The target was CheX, a protein from Rhodobacterales.

Target sequence: MMTITYKLPGHLDSAVAAPLASELTDRCGQPICIDAGEVTFVGTLPLQILVAARKQWAEDEQSFQIAPLSQAFVASVEGLGVSLQDINATDTGLAAGEGRA

Starting nanobody, numbered sequentially along the chain: QVQLVESGGGSVQPGESLRLSCQASGRTISTFLLAWYRQAPGKQRELVARINPKDGTYYGDSAWGRFTISRDNTRNTVYLQMTSLNVEDTAVYYCNGRDLGGGLFGPSGTYWGRGTQVTVSS

Structure prediction before any mutation:
């Protein structure tokens, strides 16, 4: 398995948006799993970075997944009006691609 | 304006090796995501190998363990070293590049070479 892993910082505000974008750009072209398990907050700009990255990986026909998720990550993303499916984020209690118990 | 020109294709016998080169002009490749694709007659184009500006690599299933992608930014060239070739490797091989210098939000052009033929036959 050649999937690389990138762990998100806990507090994703506007101050970390540029570093986040740079870290994701440096990993383009490879299957990626983004660990959001310890995230405590997601602001608007970091979320737009994740949306843009999801789109770029899709255009490159490369796997992009966000797992596991913290409750705060889920609440932040949905509270900003973005569906978890739009960024291929998977609840830690669910197997990828199955969707229900 | 970026131009990609492949070379190094040819006819070889099964088990032999071949090295493909792709020379870029018009812009340096240091910020590029570079790839080799191939298309055999009657088949869909498939990714063979990819290399990013930080030298992270990815190999398609058909290339895994046999092919190596590399690049030389000073010569503005990307390479595909192919070993243990078999008849299923017969295809036109294409160089592909995308400039990541604009980041995730910046515009990026995608560039294709015209291809080089690789034929593996006994």
């Amino acid at each position: 398995m050649m999937t690389i892993t990138y762990k998100l910082p806990g507090h994703l505000d506007s101050a970390v948006a540029a570093p986040l974008a740079s870290e994701l750009t440096d990993r383009c072209g490879q299957p990626i799993c983004i660990d959001a398990g310890e995230v405590t907050f997601v602001g608007t700009l970091p979320l737009q970075i994740l949306v843009a990255a999801r789109k770029q990986w899709a255009e490159d026909e490369q796997s992009f997944q966000i797992a596991p998720l913290s409750q705060a990550f889920v609440a932040s993303v949905e509270g900003l009006g973005v569906s978890l499916q739009d960024i291929n984020a998977t609840d830690t209690g669910l197997a990828a691609g199955e969707g229900r118990a | 304006q970026v131009q990609l020109v492949e070379s190094g294709g040819g006819s070889v016998q099964p088990g032999e090796s071949l090295r493909l080169s792709c020379q870029a002009s018009g812009r340096t490749i240091s910020t590029f995501l570079l790839a080799w694709y191939r298309q055999a007659p009657g088949k869909q184009r498939e990714l063979v190998a990819r290399i990013n500006p930080k030298d992270g690599t990815y190999y398609g299933d058909s290339a895994w363990g046999r092919f190596t992608i590399s690049r030389d930014n000073t010569r503005n060239t990307v390479y595909l070293q192919m070993t243990s070739l078999n008849v299923e490797d017969t295809a036109v091989y294409y160089c592909n590049g995308r400039d990541l210098g604009g980041g995730l939000f910046g515009p990026s052009g995608t560039y294709w070479g015209r291809g080089t033929q690789v034929t593996v036959s006994s």

All structures and effects described here came from computational prediction, and none was confirmed by experiment.

The first variant changed the binder's Y to V at position 58 (CDR2) and F to Y at position 105 (CDR3), and scored far below the starting sequence. V58 reached target M1 and Q30 and kept Q62, but lost P31. F105 had rested against target I49 and A52, whereas Y105 only grazed I49, perhaps because its hydroxyl suited this nonpolar patch poorly.

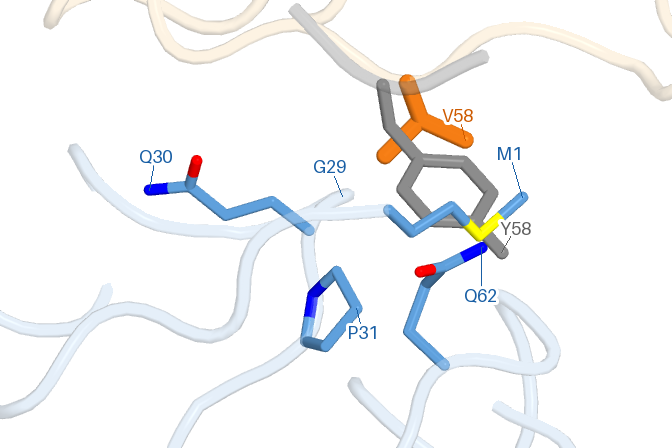
Y to V at position 58 near target M1, Q30, P31 and Q62, with the old side chain gray, the new one orange and target residues blue. These views use one predicted model apiece and draw its polar contacts as dashes; the discussion ignores those that don't recur across predictions.

Combining K to R at position 54 (CDR2) with Y to R at position 58 gave a large predicted loss. K54 had lain against target D26, and Y58 against P31 and Q62. The variant could not be placed reliably, leaving the cause unresolved.

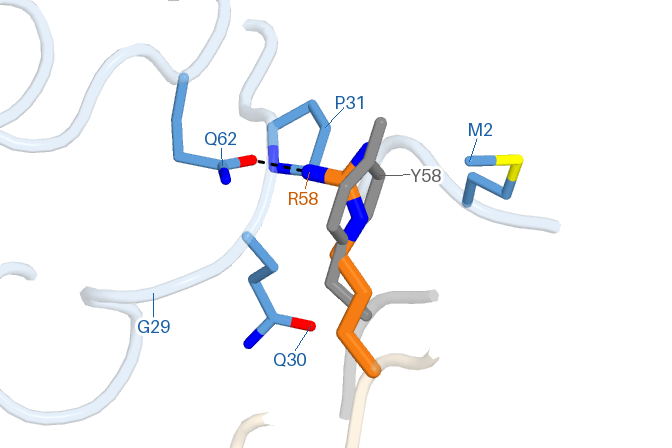
Y to R at position 58, with target Q30, P31 and Q62.

Mutating L to T at position 100 (CDR3) was predicted to boost binding, and this variant became the parent sequence. Both side chains only brushed target T25 and C28, so their own contacts did not explain the gain. Elsewhere, binder L33 and N52 gained packing with target C28, and binder R50 with D60, suggesting that the smaller residue let its neighbors settle closer.

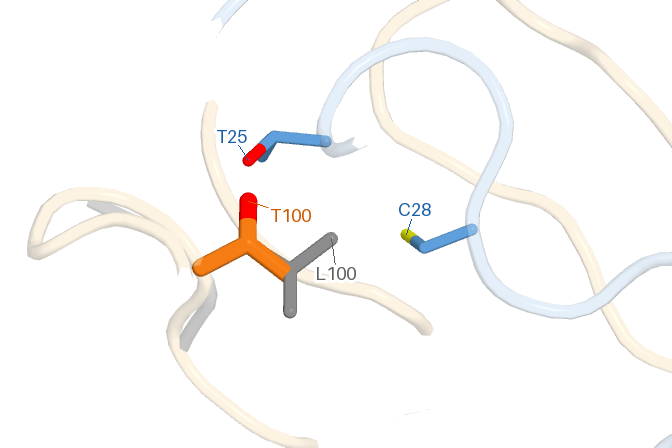
L to T at position 100, with target T25 and C28.

A variant with L to P at position 33 (CDR1) and K to R at position 54 ranked far worse than the parent sequence. L33 had covered target C28 and G29, and K54 had contacted D26. No dependable complex emerged. Proline may have distorted the backbone, although neither mutation was tested alone.

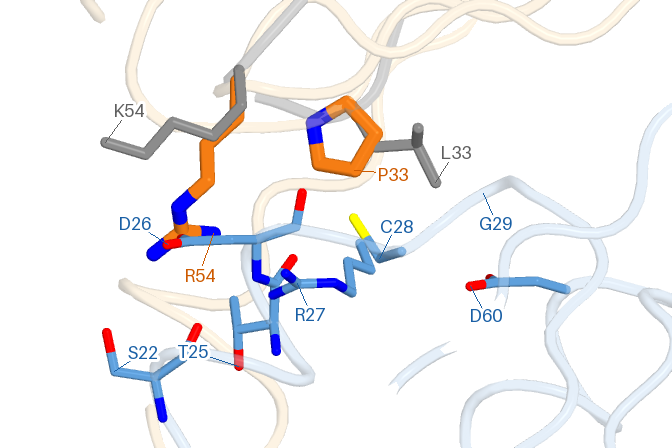
L to P at position 33 and K to R at position 54, overlaid on the earlier pose near target D26, C28 and G29.

With R to I at position 98 and L to M at position 104, both in CDR3, predicted binding was much weaker. R98 had formed a salt bridge with target D60 and leaned on Q56, while L104 had met A21, A53 and Q56. The new placement was uncertain, but isoleucine could not have supplied the charge pairing.

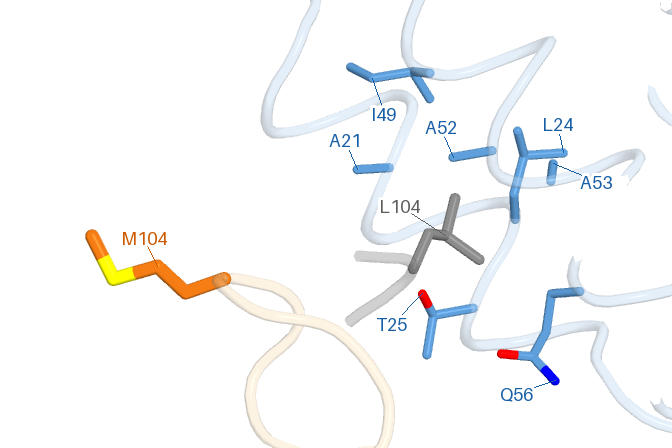
L to M at position 104, overlaid on the earlier pose near target A21, A53 and Q56.

Changing N to S at position 52 and P to R at position 53, both in CDR2, produced a predicted loss. N52 had hydrogen-bonded to target Q30 and the backbone of D26 and C28; the shorter serine kept only the D26 bond. R53 added a salt bridge to D26 and packing with T25, which apparently did not compensate.

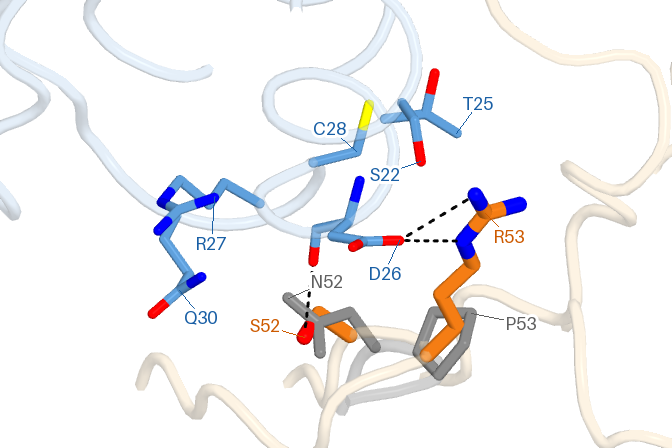
N to S at position 52 and P to R at position 53, with target T25, D26, C28 and Q30.

The variant carrying R to N at position 50 (CDR2) and K to L at position 54 scored above the parent sequence and replaced it. R50 had contacted target G29 and hydrogen-bonded to the D60 backbone. N50 bonded instead to the G29 backbone and Q62, suggesting that a compact amide suited this loop, while L54 preserved the D26 contact. Binder L33 also reached target D60, and framework W64 reached M1.

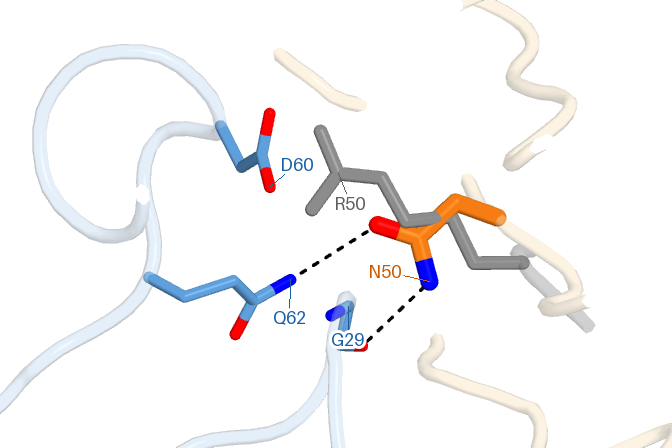
R to N at position 50, with target G29, D60 and Q62.

Introducing T to V at position 57 (CDR2) and Y to F at position 58 left the ranking essentially unchanged, and neither mutation was kept. Position 57 stayed marginal to target Q30. F58 reproduced the tyrosine's packing with M1, P31 and Q62, implying that the ring mattered more than its hydroxyl.

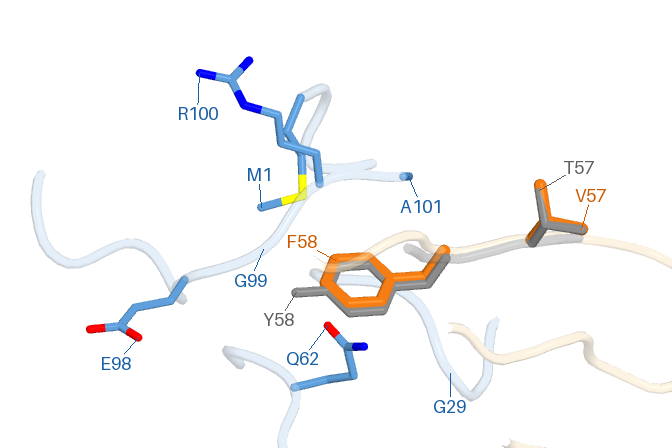
T to V at position 57 and Y to F at position 58, with target M1, G29 and Q62.

On its own, N to V at position 52 was predicted to diminish binding sharply. The modelled complex was unreliable, but valine's side chain could not have replaced the asparagine's hydrogen bonds to the backbone of target D26 and C28, a likely reason for the loss.

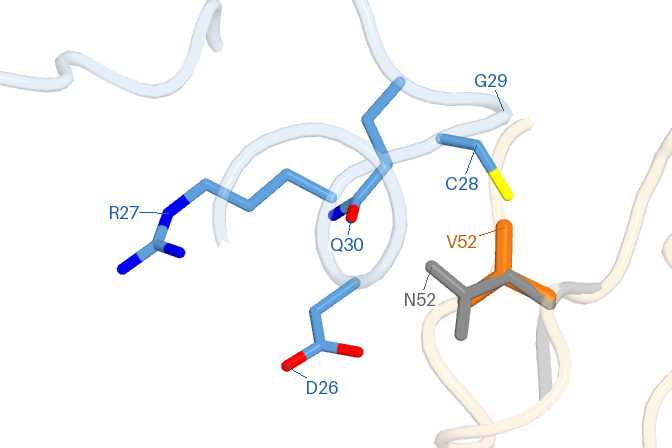
N to V at position 52, overlaid on the earlier pose near target D26, C28 and Q30.

Pairing N to R at position 52 with Y to H at position 58 also ranked much worse. R52 lost both backbone bonds and merely skimmed target C28, G29 and Q30, so a longer hydrogen-bond donor seemed a poor substitute. H58 retained P31 but gave up M1 and Q62.

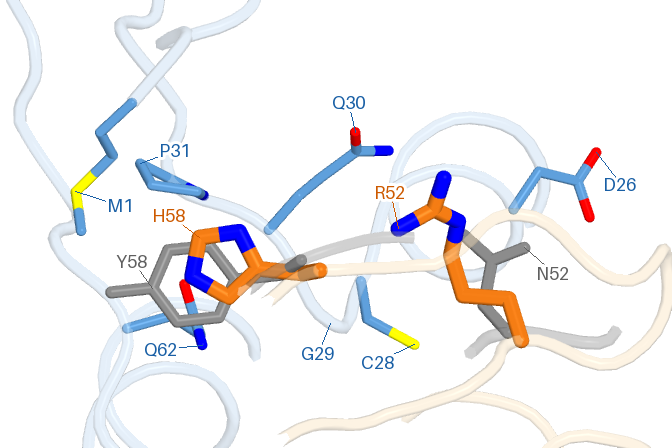
N to R at position 52 and Y to H at position 58, with target M1, D26, C28, P31 and Q62.

L to K at position 54, restoring the original residue, together with Y to V at position 59 (CDR2), gave a predicted gain and became the parent sequence. Position 54 still lay against target D26, and position 59 remained peripheral to M1. Binder framework Y37 newly contacted target E61. Lysine may have complemented the acidic D26, but the contacts did not establish which mutation helped.

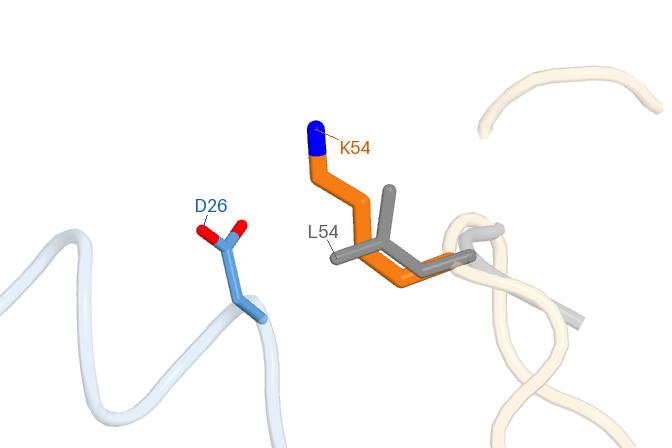
L to K at position 54, with target D26.

Predicted binding fell steeply with L to H at position 33 and L to A at position 104, and no trustworthy arrangement was found. L33 had spanned target C28, G29 and D60, and L104 had met A21, A53 and Q56. A polar ring and a lone methyl group probably replaced this packing poorly.

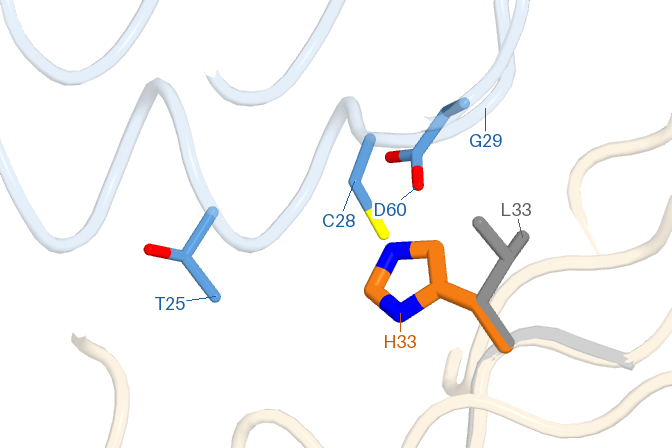
L to H at position 33, overlaid on the earlier pose near target C28, G29 and D60.

A variant with G to N at position 56 (CDR2) and Y to I at position 58 scored below the parent sequence. N56 pressed against target Q30, which glycine had scarcely reached, and I58 kept M1 and P31 but exchanged Q62 for Q30. Binder N52 lost its hydrogen bond to Q30, possibly through crowding.

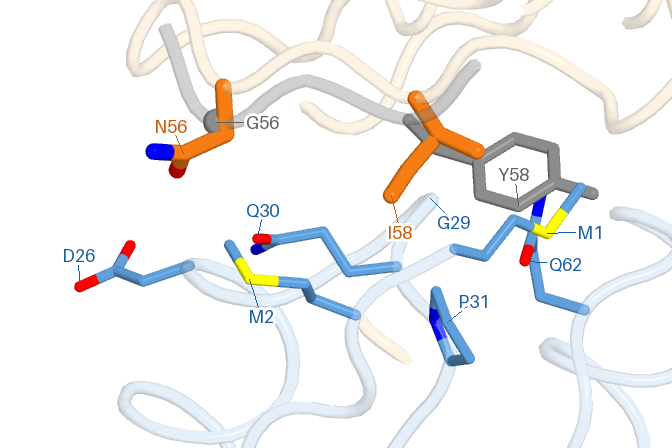
G to N at position 56 and Y to I at position 58, with target M1, Q30, P31 and Q62.

The single mutation R to L at position 98 caused a large predicted loss. Leucine made only glancing contact with target Q56 and D60, and binder N52 lost its bond to Q30. Arginine's reach and salt bridge to D60 therefore appeared important.

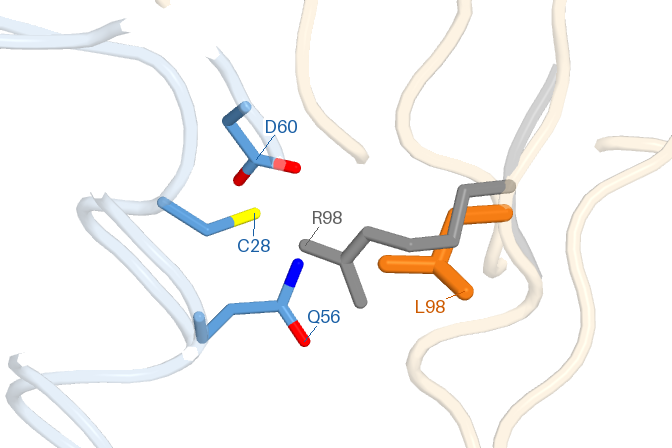
R to L at position 98, with target Q56 and D60.

Substituting L to V at position 33 and P to I at position 53 ranked far worse. The shorter V33 lost target D60 and hardly reached C28 and G29, although I53 gained contact with D26. Binder N50 lost its bond to the G29 backbone, and framework R45 its salt bridge with target E61, suggesting a wider disturbance.

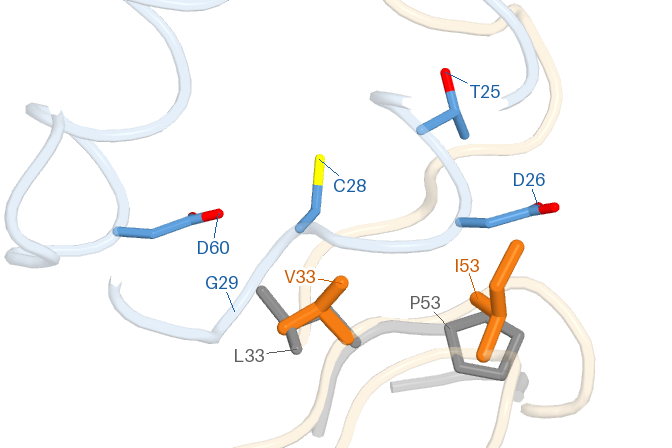
L to V at position 33 and P to I at position 53, with target D26, C28, G29 and D60.

Y to D at position 58 combined with F to E at position 105 made predicted binding far weaker, with no credible placement. Y58 had covered target M1, P31 and Q62, and F105 had covered Q48, I49 and A52. Carboxylates were probably ill suited to these largely uncharged surfaces.

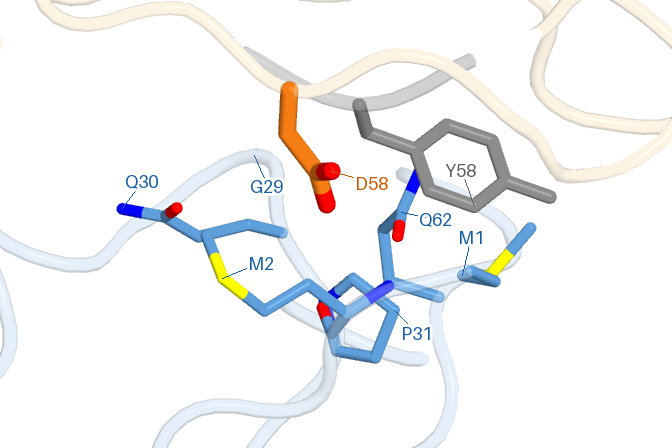
Y to D at position 58, with target M1, P31 and Q62.

The variant with P to G at position 53 and R to Q at position 98 scored well below the parent sequence. G53 lost the proline's slight contact with target C28 and may have loosened the loop. Q98 hydrogen-bonded to target Q56 and D60 but could not form the salt bridge, consistent with a need for positive charge there.

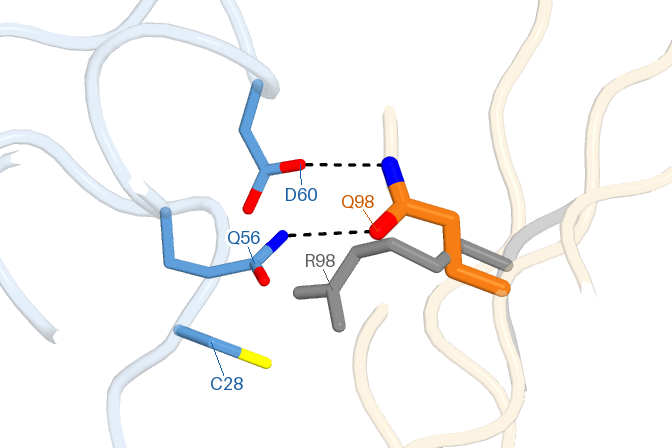
R to Q at position 98, with target Q56 and D60.

The best design carried R to N at position 50, Y to V at position 59 and L to T at position 100. It ranked far better than the starting nanobody, and its interface was predicted with confidence.

Final sequence: QVQLVESGGGSVQPGESLRLSCQASGRTISTFLLAWYRQAPGKQRELVANINPKDGTYVGDSAWGRFTISRDNTRNTVYLQMTSLNVEDTAVYYCNGRDTGGGLFGPSGTYWGRGTQVTVSS

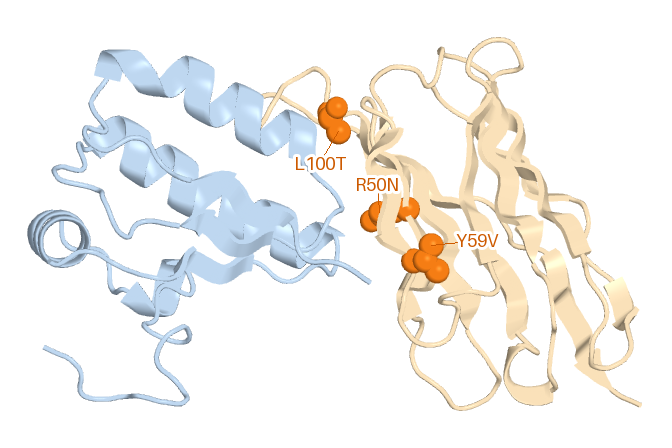
The final complex, with the target pale blue, the binder pale orange and side chains that differ from the start as orange spheres.

Overall, the predictions favored compact amides facing the target's D26 to Q30 stretch, with binder N52 and N50 bonding to its backbone, and a long, positive side chain at binder position 98 to pair with target D60. Single mutations directly supported N52, R98 and threonine over leucine at position 100.

Evidence from paired mutations was less certain. It favored leucine at binder position 33 over target C28 and G29, tyrosine or phenylalanine at 58 against M1, P31 and Q62, and the nonpolar L104 and F105 against the helical surface bearing A21, I49, A52 and A53. Lysine or leucine was accommodated at position 54, beside target D26. The predictions argued against removing the charge at 98, replacing the amide at 52, shortening the leucines at 33 and 104, or putting charged residues at 58 and 105.